User: The residue that catches my eye on this target is a tyrosine on a strand, with acidic residues close by. The target is the glycine cleavage system H protein from Chloroflexota, perhaps only one domain of it, and the starting binder is a 70-residue minibinder.

Target sequence: MANLTYPANLKYTESDEWVRVDGDQATIGITDYAQDQLGDIVYIELPWDASQSVSHEAKFGDIESVKATSELISPISGEMVKVNEALKDTPELINDSPYDEGWMLVVKVTKPEELDSLMSAEEYQPGRPLPGRPLPGRPQGSPLLYTGLASQSGV
Starting binder sequence: DAFRELYRLYEEAGPSLEFRQARNRLFFEFLEEELARRGIPYDDEHRAEVRRIRAAINRAINREMRRLAQ

Here is the predicted structure of the unmutated complex.
């Protein structure tokens, strides 16, 4: 059972990508939470010709595991500088080392204001209920939280 | 053979959904065969060995795709 980590020097998205900013460049990958949810990653499709651009909230690739397929969504707009070609043969680097060897793209940031909308490690709360799901019930005993509303039974 | 069909799909439309599904089927067929040949279950006790096998299968598929592209 793994303890999931979220390095404080990174920024994060609601779709579970991370961003490391280094001057005018940014490195992009998926979080420890994302790799844990996917399970064993067996295939990744990236823009292997690193002469392309990526756009904020646009798909840049596909990731496939033993139990799921997911799209990769860019957290930022930029011109690609490089792509991690090791992932062609060894996509499990993402499982083993999501923040180091498992990086996916490096881009030169073209719209730096987009970084302001990304989350800090403290703000990143993976596992939040998906839209349309009921929230888990709370134990009774928080009266100020429920002023004007009926309290739920705790247990 | 299976590799020629996989290459045809890629040549027609790149890494389309159909290509990725076909590739995944081939990958897991090889994985199942290799694990059975070695008598290795797919579980946490054998995780490191299974990962090495998966990597070898990926390399073999990628190598054959490059060969067919020439």
């Amino acid at each position: 059972m793994a303890n999931l980590t979220y390095p404080a020097n990174l920024k994060y998205t609601e779709s579970d990508e991370w961003v490391r900013v280094d001057g005018d460049q940014a490195t992009i990958g998926i979080t420890d939470y994302a790799q844990d949810q996917l399970g064993d990653i067996v295939y990744i499709e990236l823009p292997w010709d690193a002469s392309q651009s990526v756009s904020h909230e646009a798909k840049f690739g596909d990731i496939e595991s033993v139990k799921a397929t997911s799209e990769l969504i860019s957290p930022i707009s930029g011109e690609m500088v490089k792509v991690n070609e090791a992932l062609k043969d060894t996509p499990e680097l993402i499982n083993d080392s999501p923040y180091d060897e498992g990086w996916m793209l490096v881009v030169k940031v073209t719209k730096p204001e987009e970084l302001d909308s990304l989350m800090s490690a403290e703000e990143y709360q993976p596992g939040r209920p998906l839209p349309g799901r009921p929230l888990p019930g709370r134990p009774q005993g928080s009266p100020l939280l429920y002023t004007g509303l009926a309290s739920q039974s705790g247990v | 053979d299976a590799f020629r069909e996989l290459y045809r799909l890629y040549e027609e439309a790149g890494p389309s959904l159909e290509f990725r599904q076909a590739r995944n089927r081939l990958f897991f067929e090889f994985l199942e065969e290799e694990l059975a040949r070695r008598g290795i279950p797919y579980d946490d006790e054998h995780r490191a060995e299974v990962r090495r096998i998966r990597a070898a299968i990926n390399r073999a598929i990628n190598r054959e795709m490059r060969r067919l592209a020439q």

The tyrosine is the target's Y43. What surrounds it, and how far can we trust what follows?

Model: Nearby on the target are V42, E45, D62 and E64, with D40, K88, D89 and a stretch around L149 also in the site. The starting binder covers this with helices 2 and 3 and the loop between them. Structures and binding changes alike are computed: a structure prediction model judges each variant's interface, and nothing here is measured.

User: The first step makes three mutations: N24L in helix 2, with A56E and N58V in helix 3. What happens?

Model: The predicted effect is strongly positive, so all three carry forward into the parent sequence. N24 hydrogen-bonds to the target's E64, whereas L24 packs against Y43 and E64. N58 bonds to the backbone of V42 and packs on D89; V58 packs on V42 and Y43 instead. E56 touches nothing steadily, before or after. The pose shifts, and the binder's R59 gains bonds to D89's backbone and T90 and a salt bridge with E92. Greasy side chains probably suit V42 and Y43, though the three mutations aren't separated.

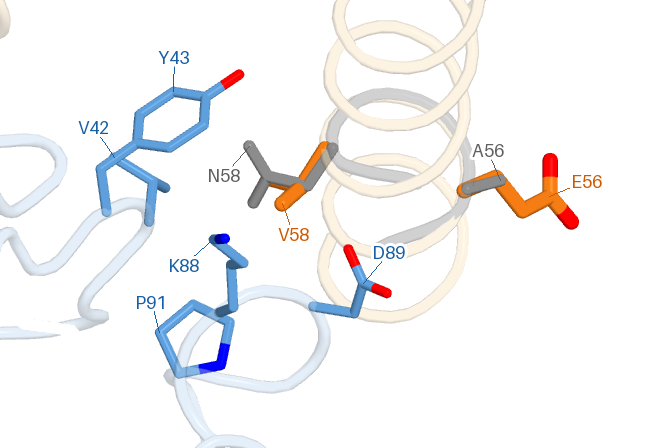
N58V and A56E, old side chains in gray and new ones in orange, near target residues V42, Y43, K88, D89 and P91 in blue. Dashes in these pictures mark polar contacts in a single prediction; some don't hold up in repeat predictions, and the text doesn't count them.

User: Next come P15A in the loop before helix 2, R20L in helix 2, and R51Q and R54H in helix 3. Does the parent sequence gain?

Model: No, the predicted effect is strongly negative, and the parent sequence stays as it was. The binder settles in a different pose. P15 loses its packing on E45, and R20 its salt bridges with D62 and E64. R51 had paired with D96 and R54 with D40; Q51 only grazes D40, V66 and K67, while H54 packs on V66. Giving up arginine charge beside these acids is a likely cost, but four mutations together can't show which one matters.

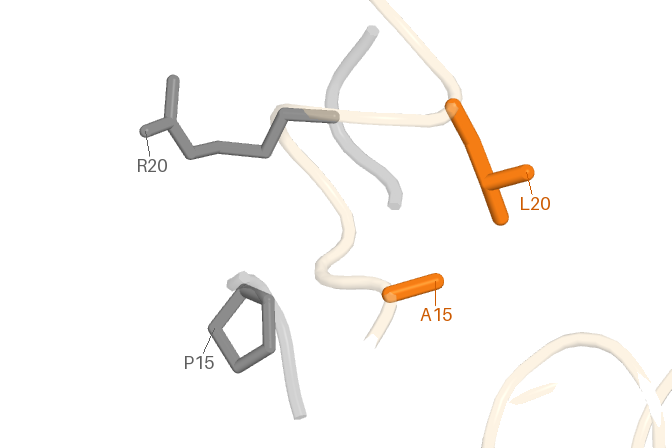
P15A and R20L, with the old binder laid onto the new pose; no target residue is close enough to be drawn.

User: What if P15A returns, this time with V50I in helix 3?

Model: The predicted effect is positive, and both mutations join the parent sequence. A15 still packs on the target's E45, as P15 does, so this contact survives the smaller side chain. V50 has no steady contact, and I50 just reaches V155. The pose shifts a little, but these small changes don't really explain the gain.

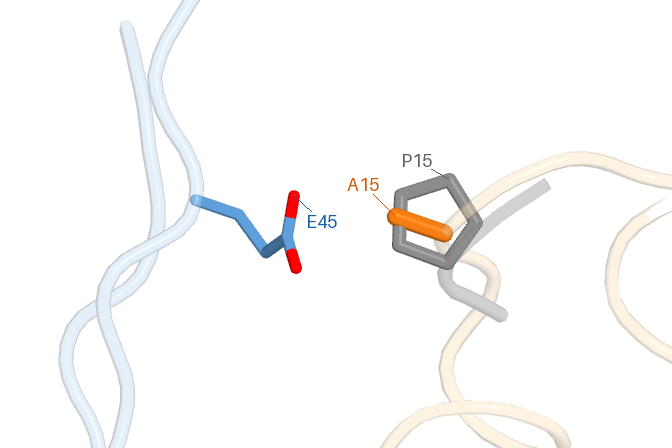
P15A beside the target's E45.

User: Now L24E in helix 2, with R59F and N62V in helix 3.

Model: Here the predicted effect is strongly negative, so the parent sequence is kept. L24 packs on the target's Y43, E64 and Y146. R59 bonds to D89's backbone and T90 and pairs with E92, while N62 bonds to K88's backbone and to D89. In the variant the binder moves elsewhere: E24 bonds to S120 and lies against E122 and E123, F59 only brushes S117, and V62 packs on D116. A glutamate among glutamates is probably unfavorable, though the other two mutations also remove polar contacts.

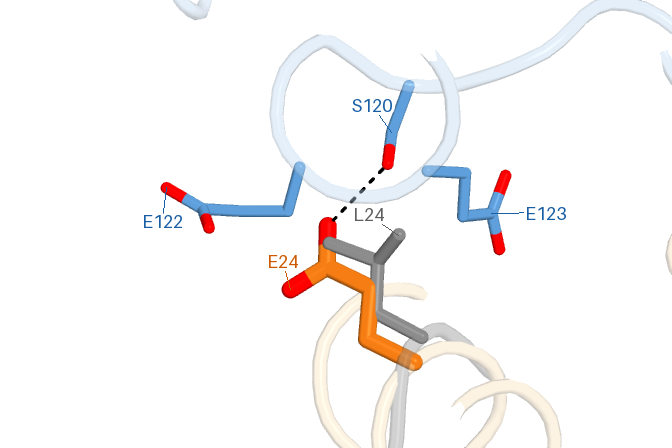
L24E with target residues S120, E122 and E123, the old binder laid onto the new pose.

User: The following step has A2P and E11R in helix 1, and F27H and F30L in helix 2. Which way does it go?

Model: The predicted effect is positive, and all four mutations are carried forward. Only position 27 touches the target: F27 packs on V42 and Y43, and H27 keeps V42 alone. Elsewhere, F19 and R20 now pack on Y43, while R23 loses salt bridges with E45 and E64 and R20 leaves E45. With contacts both won and lost, the gain isn't clearly explained.

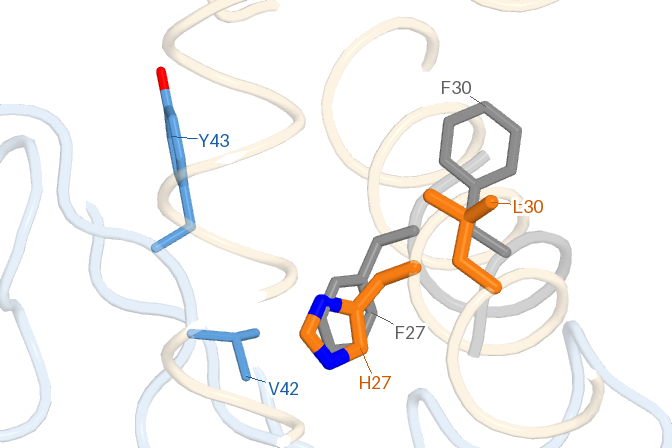
F27H and F30L near target residues V42 and Y43.

User: How about Y10Q in helix 1, with V58E and R59H in helix 3?

Model: The predicted effect is strongly negative, and the parent sequence doesn't change. Y10 has only a light touch on E45. V58 packs on V42 and P91, and R59 holds D89, including its backbone, and pairs with E92. The model can't place the variant reliably, so its new contacts can't be read. A charged glutamate probably sits poorly against V42 and P91, but its share of the loss is unknown.

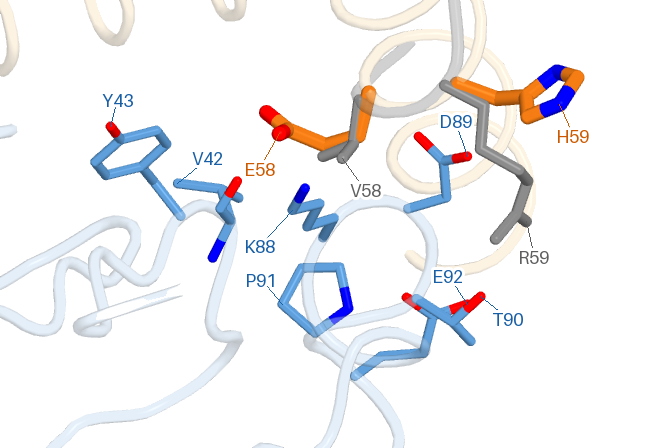
V58E and R59H near target residues V42, Y43, K88, D89, T90, P91 and E92, the variant laid onto the earlier pose.

User: Then H27Y and F28L in helix 2, with Y42L in the loop between helices 2 and 3.

Model: That step has a strongly negative predicted effect and is not adopted. Y27 keeps V42 and adds V66, and R23 gains a bond to V42's backbone. Meanwhile F28 packs on V66 and L144, but L28 meets only L149; Y42 packs on L149, Q152 and V155, but L42 keeps only V155. Losing two aromatic side chains may hurt, yet the contacts look too similar to account fully for so large a drop.

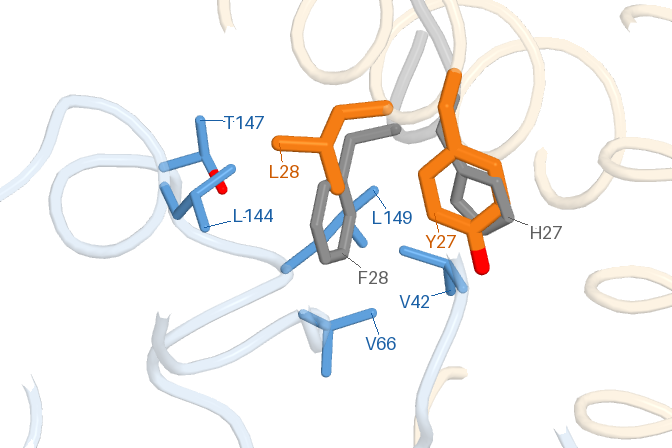
H27Y and F28L near target residues V42, V66, L144, T147 and L149.

User: Position 42 comes up again as Y42V, alongside R54K and R59F in helix 3. Any better?

Model: Again the predicted effect is strongly negative, and the parent sequence stands. In it, Y42 packs on L149, Q152 and V155; R54 packs on D40, V42 and V66 and pairs with D40; R59 holds D89 and pairs with E92. No dependable placement emerges for the variant. K54 keeps a positive charge, but F59 has none to offer E92, which is one plausible reason for the loss.

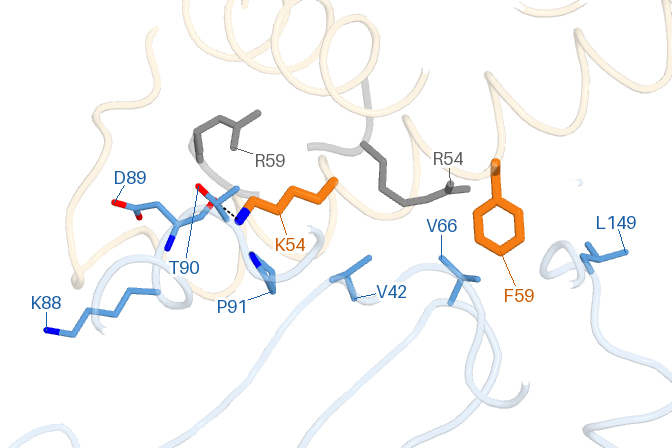
R54K and R59F near target residues V42, V66, K88, D89, T90, P91 and L149.

User: Next, three mutations in helix 2: L24H, R25P and F28V.

Model: The predicted effect is strongly negative, leaving the parent sequence in place. There, L24 packs on the target's E64 and P143, R25 on Y146, and F28 on V66 and L144. The variant's pose is too uncertain to show what replaces them. Proline is a poor fit inside a helix, so R25P may disturb the helix itself, but the other two mutations could contribute.

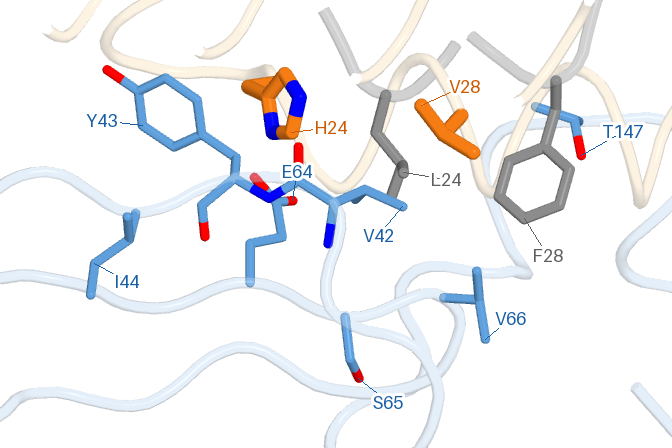
L24H and F28V near target residues V42, Y43, I44, E64, S65, V66 and T147, the variant laid onto the earlier pose.

User: R20L is back, now with R25A in the same helix and H46N in the loop. What does the model expect?

Model: A positive effect is predicted, and the three mutations become part of the parent sequence. R20 packs on Y43 and D62 and pairs with D62. L20 gives up that salt bridge but packs on Y43, D62, E64 and T69. A25 loses R25's contact with Y146, and position 46 touches nothing either way. Y10 now bonds to and packs on E45. Leucine's nonpolar bulk probably suits Y43, though the step doesn't isolate it.

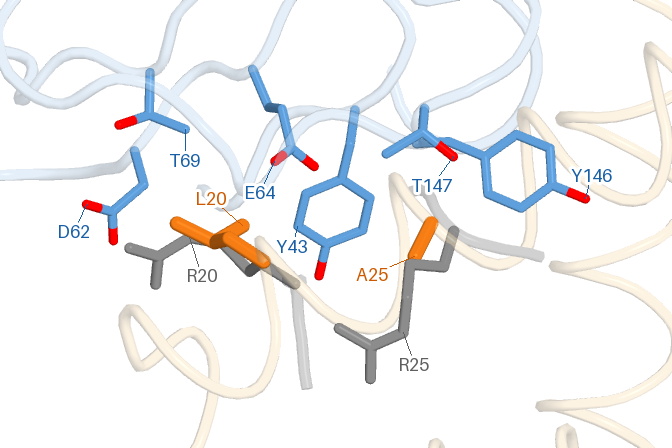
R20L and R25A near target residues Y43, D62, E64, T69, Y146 and T147.

User: What about F19V and L31W, both in helix 2?

Model: The predicted effect is strongly negative, and neither mutation is kept. F19 packs on the target's Y43 and L31 on L149. With the variant, the model finds no placement it can stand behind. Valine is smaller than phenylalanine and lacks its ring, so it likely covers Y43 less well; whether L31W does equal harm can't be told.

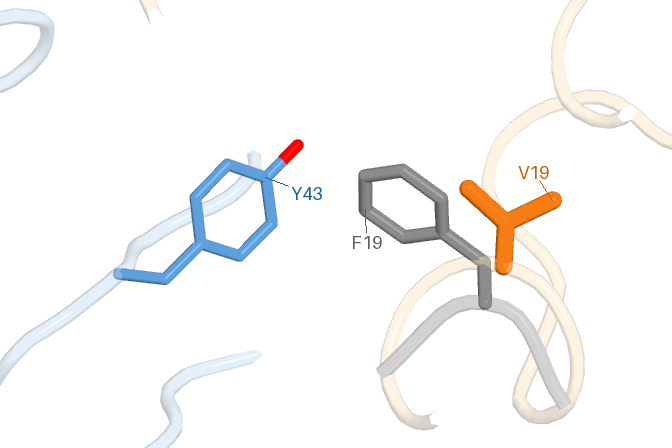
F19V near the target's Y43.

User: Then Y10L in helix 1, Q21R in helix 2 and R66Q in helix 3.

Model: This one has a negative predicted effect, though not among the strongest, and the parent sequence remains. L10 loses both the bond to E45 and the packing on it. Q21 packs on L144, while R21 just grazes E64. Q66 loses R66's salt bridge with D89, and F28 no longer packs on L149. Glutamine has no charge to pair with D89, which probably accounts for part of the loss.

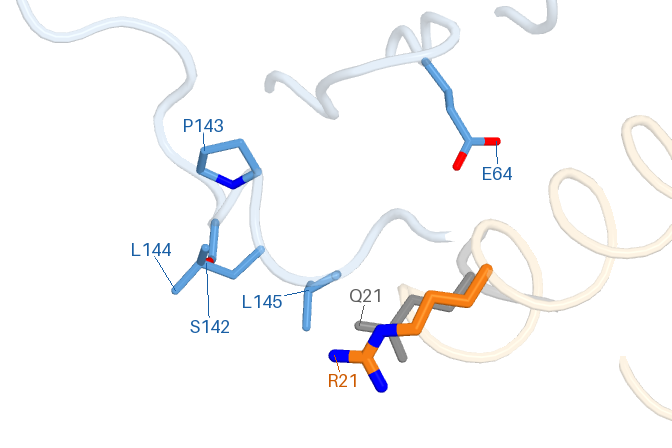
Q21R near target residues E64, S142, P143, L144 and L145.

User: Now Y10K in helix 1, E29K in helix 2 and Y42N in the loop.

Model: The predicted effect is strongly negative, so the parent sequence carries on. Y10 bonds to and packs on E45, and E29 has slight contact with Y146. Y42 packs on L149, S153 and V155 and bonds to V155's backbone. The variant has no trustworthy pose. Asparagine is small and polar, so it probably covers L149 and V155 less well than tyrosine, but the two lysines cloud the reading.

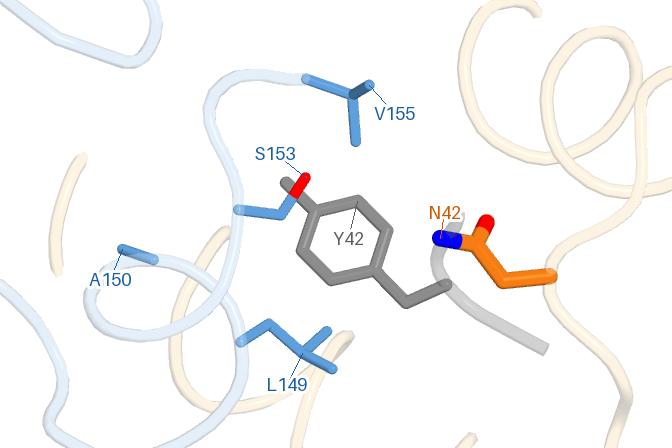
Y42N near target residues L149, A150, S153 and V155, the variant laid onto the earlier pose.

User: Three helix 3 mutations follow: R47M, R54W and N62H.

Model: A strongly negative effect is predicted, and none is adopted. R47 merely skims V155. R54 does far more: it pairs with D40, packs on D40, V42 and V66, and bonds to V155's backbone. N62 bonds to K88's backbone and to D89. The variant can't be placed with confidence. Tryptophan is large but uncharged, so it can't replace the salt bridge with D40; N62H may also matter.

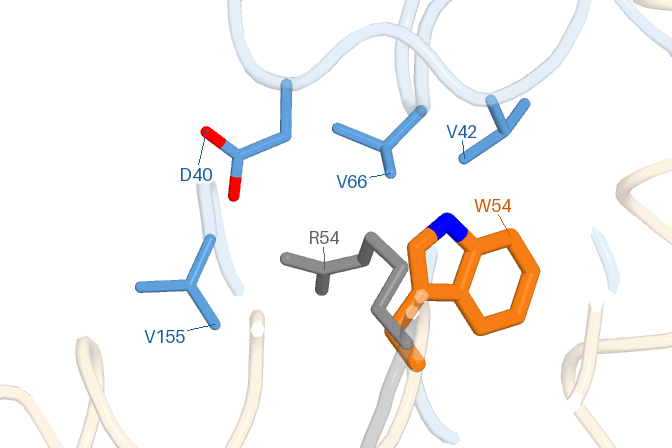
R54W near target residues D40, V42, V66 and V155, the variant laid onto the earlier pose.

User: And F19M in helix 2, D44F in the loop, and R54Q and N62T in helix 3?

Model: The predicted effect is strongly negative once more, with the parent sequence unchanged. F19 packs on Y43, D44 has a marginal contact with V155, and R54 and N62 keep the roles just described. The variant's pose is unresolved. Glutamine is polar but neutral, so the pairing with D40 is probably missed, though four mutations share the blame.

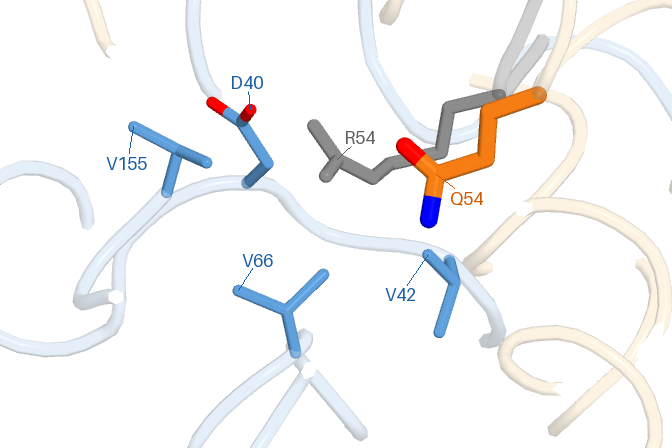
R54Q near target residues D40, V42, V66 and V155, the variant laid onto the earlier pose.

User: What do L20V and F28L do, both in helix 2?

Model: Together they have a strongly negative predicted effect and are left out. L20 packs on Y43, D62, E64 and T69, but V20 only brushes E64. F28 packs on V66, Y146, L149 and A150, and L28 has no steady contact. The pose shifts, and Y42 and R54 both lose their bonds to V155's backbone. Smaller side chains at both positions probably leave the surface less well covered.

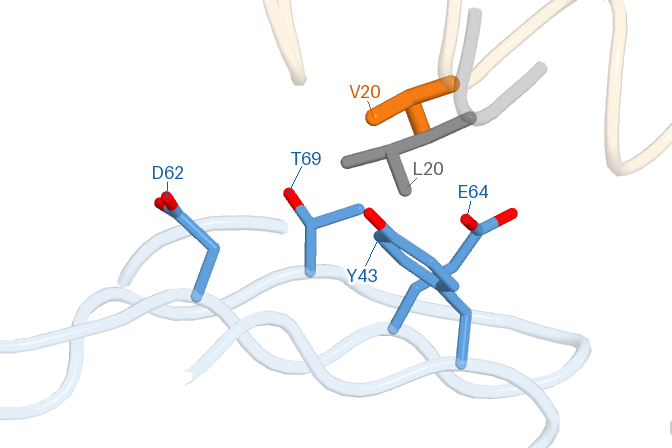
L20V near target residues Y43, D62, E64 and T69.

User: Next, L17H, R23F and E32P in helix 2, with R54E in helix 3.

Model: The predicted effect is strongly negative, and the parent sequence holds. L17 scarcely meets T69, R23 packs on Y43, and E32 bonds to Y146 and packs on L149. R54 has its salt bridge with D40 and its bond to V155's backbone. No reliable pose appears for the variant. E54 would put a negative charge near D40, a likely source of repulsion, but the helix 2 mutations may weigh as much.

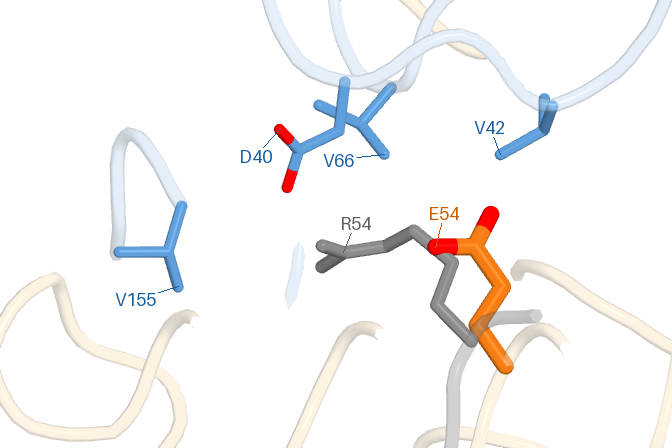
R54E near target residues D40, V42, V66 and V155, the variant laid onto the earlier pose.

User: So which design is best overall?

Model: It is the parent sequence as it stood after R20L, R25A and H46N. Compared with the start, its predicted effect is strongly positive, and its modelled interface is confident.

Final binder sequence: DPFRELYRLYREAGASLEFLQARLALHFELLEEELARRGIPYDDENRAEIRRIRAEIVRAINREMRRLAQ

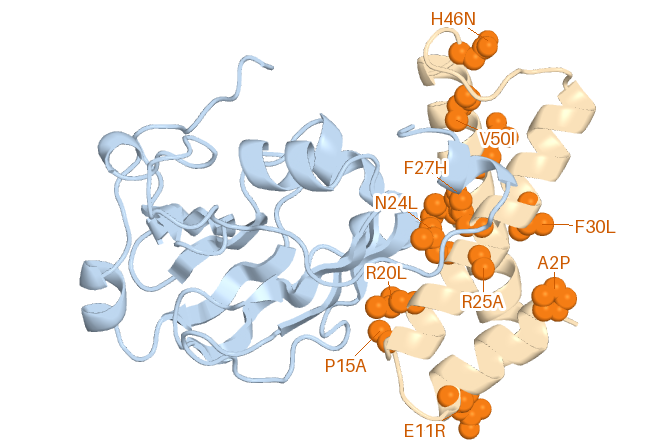
The whole final complex, target in pale blue and binder in pale orange, with side chains that differ from the start shown as orange spheres.

User: What does this target seem to want from a binder?

Model: The predictions favor a nonpolar and aromatic helix 2. F19 and L20 cover the target's Y43, L24 packs on E64 and V66, and F28 and L31 reach L149. Every later replacement tried at these positions falls in a losing step, including smaller nonpolar ones at 19, 20 and 28.

Helix 3 wants V58 against V42 and P91, with polar side chains around it. R54 pairs with D40, R59 with E92 and R66 with D89, while N62 bonds to D89 and K88's backbone. Lysine, histidine, glutamine, tryptophan and glutamate at 54 all come in losing steps, so positive charge alone may not be enough there. In the loop, Y42 looks worth keeping beside L149 and V155, as does Y10 in helix 1 beside E45.

What to avoid, on these predictions, is acid at 24, 54 or 58, proline within helix 2, and loss of the arginines that face acids. Not every arginine is needed: R20 and R25 are replaced in a step that gains. Since mutations always come in groups, these are leanings for each position, not proven single effects, and whether the final design truly binds is unknown.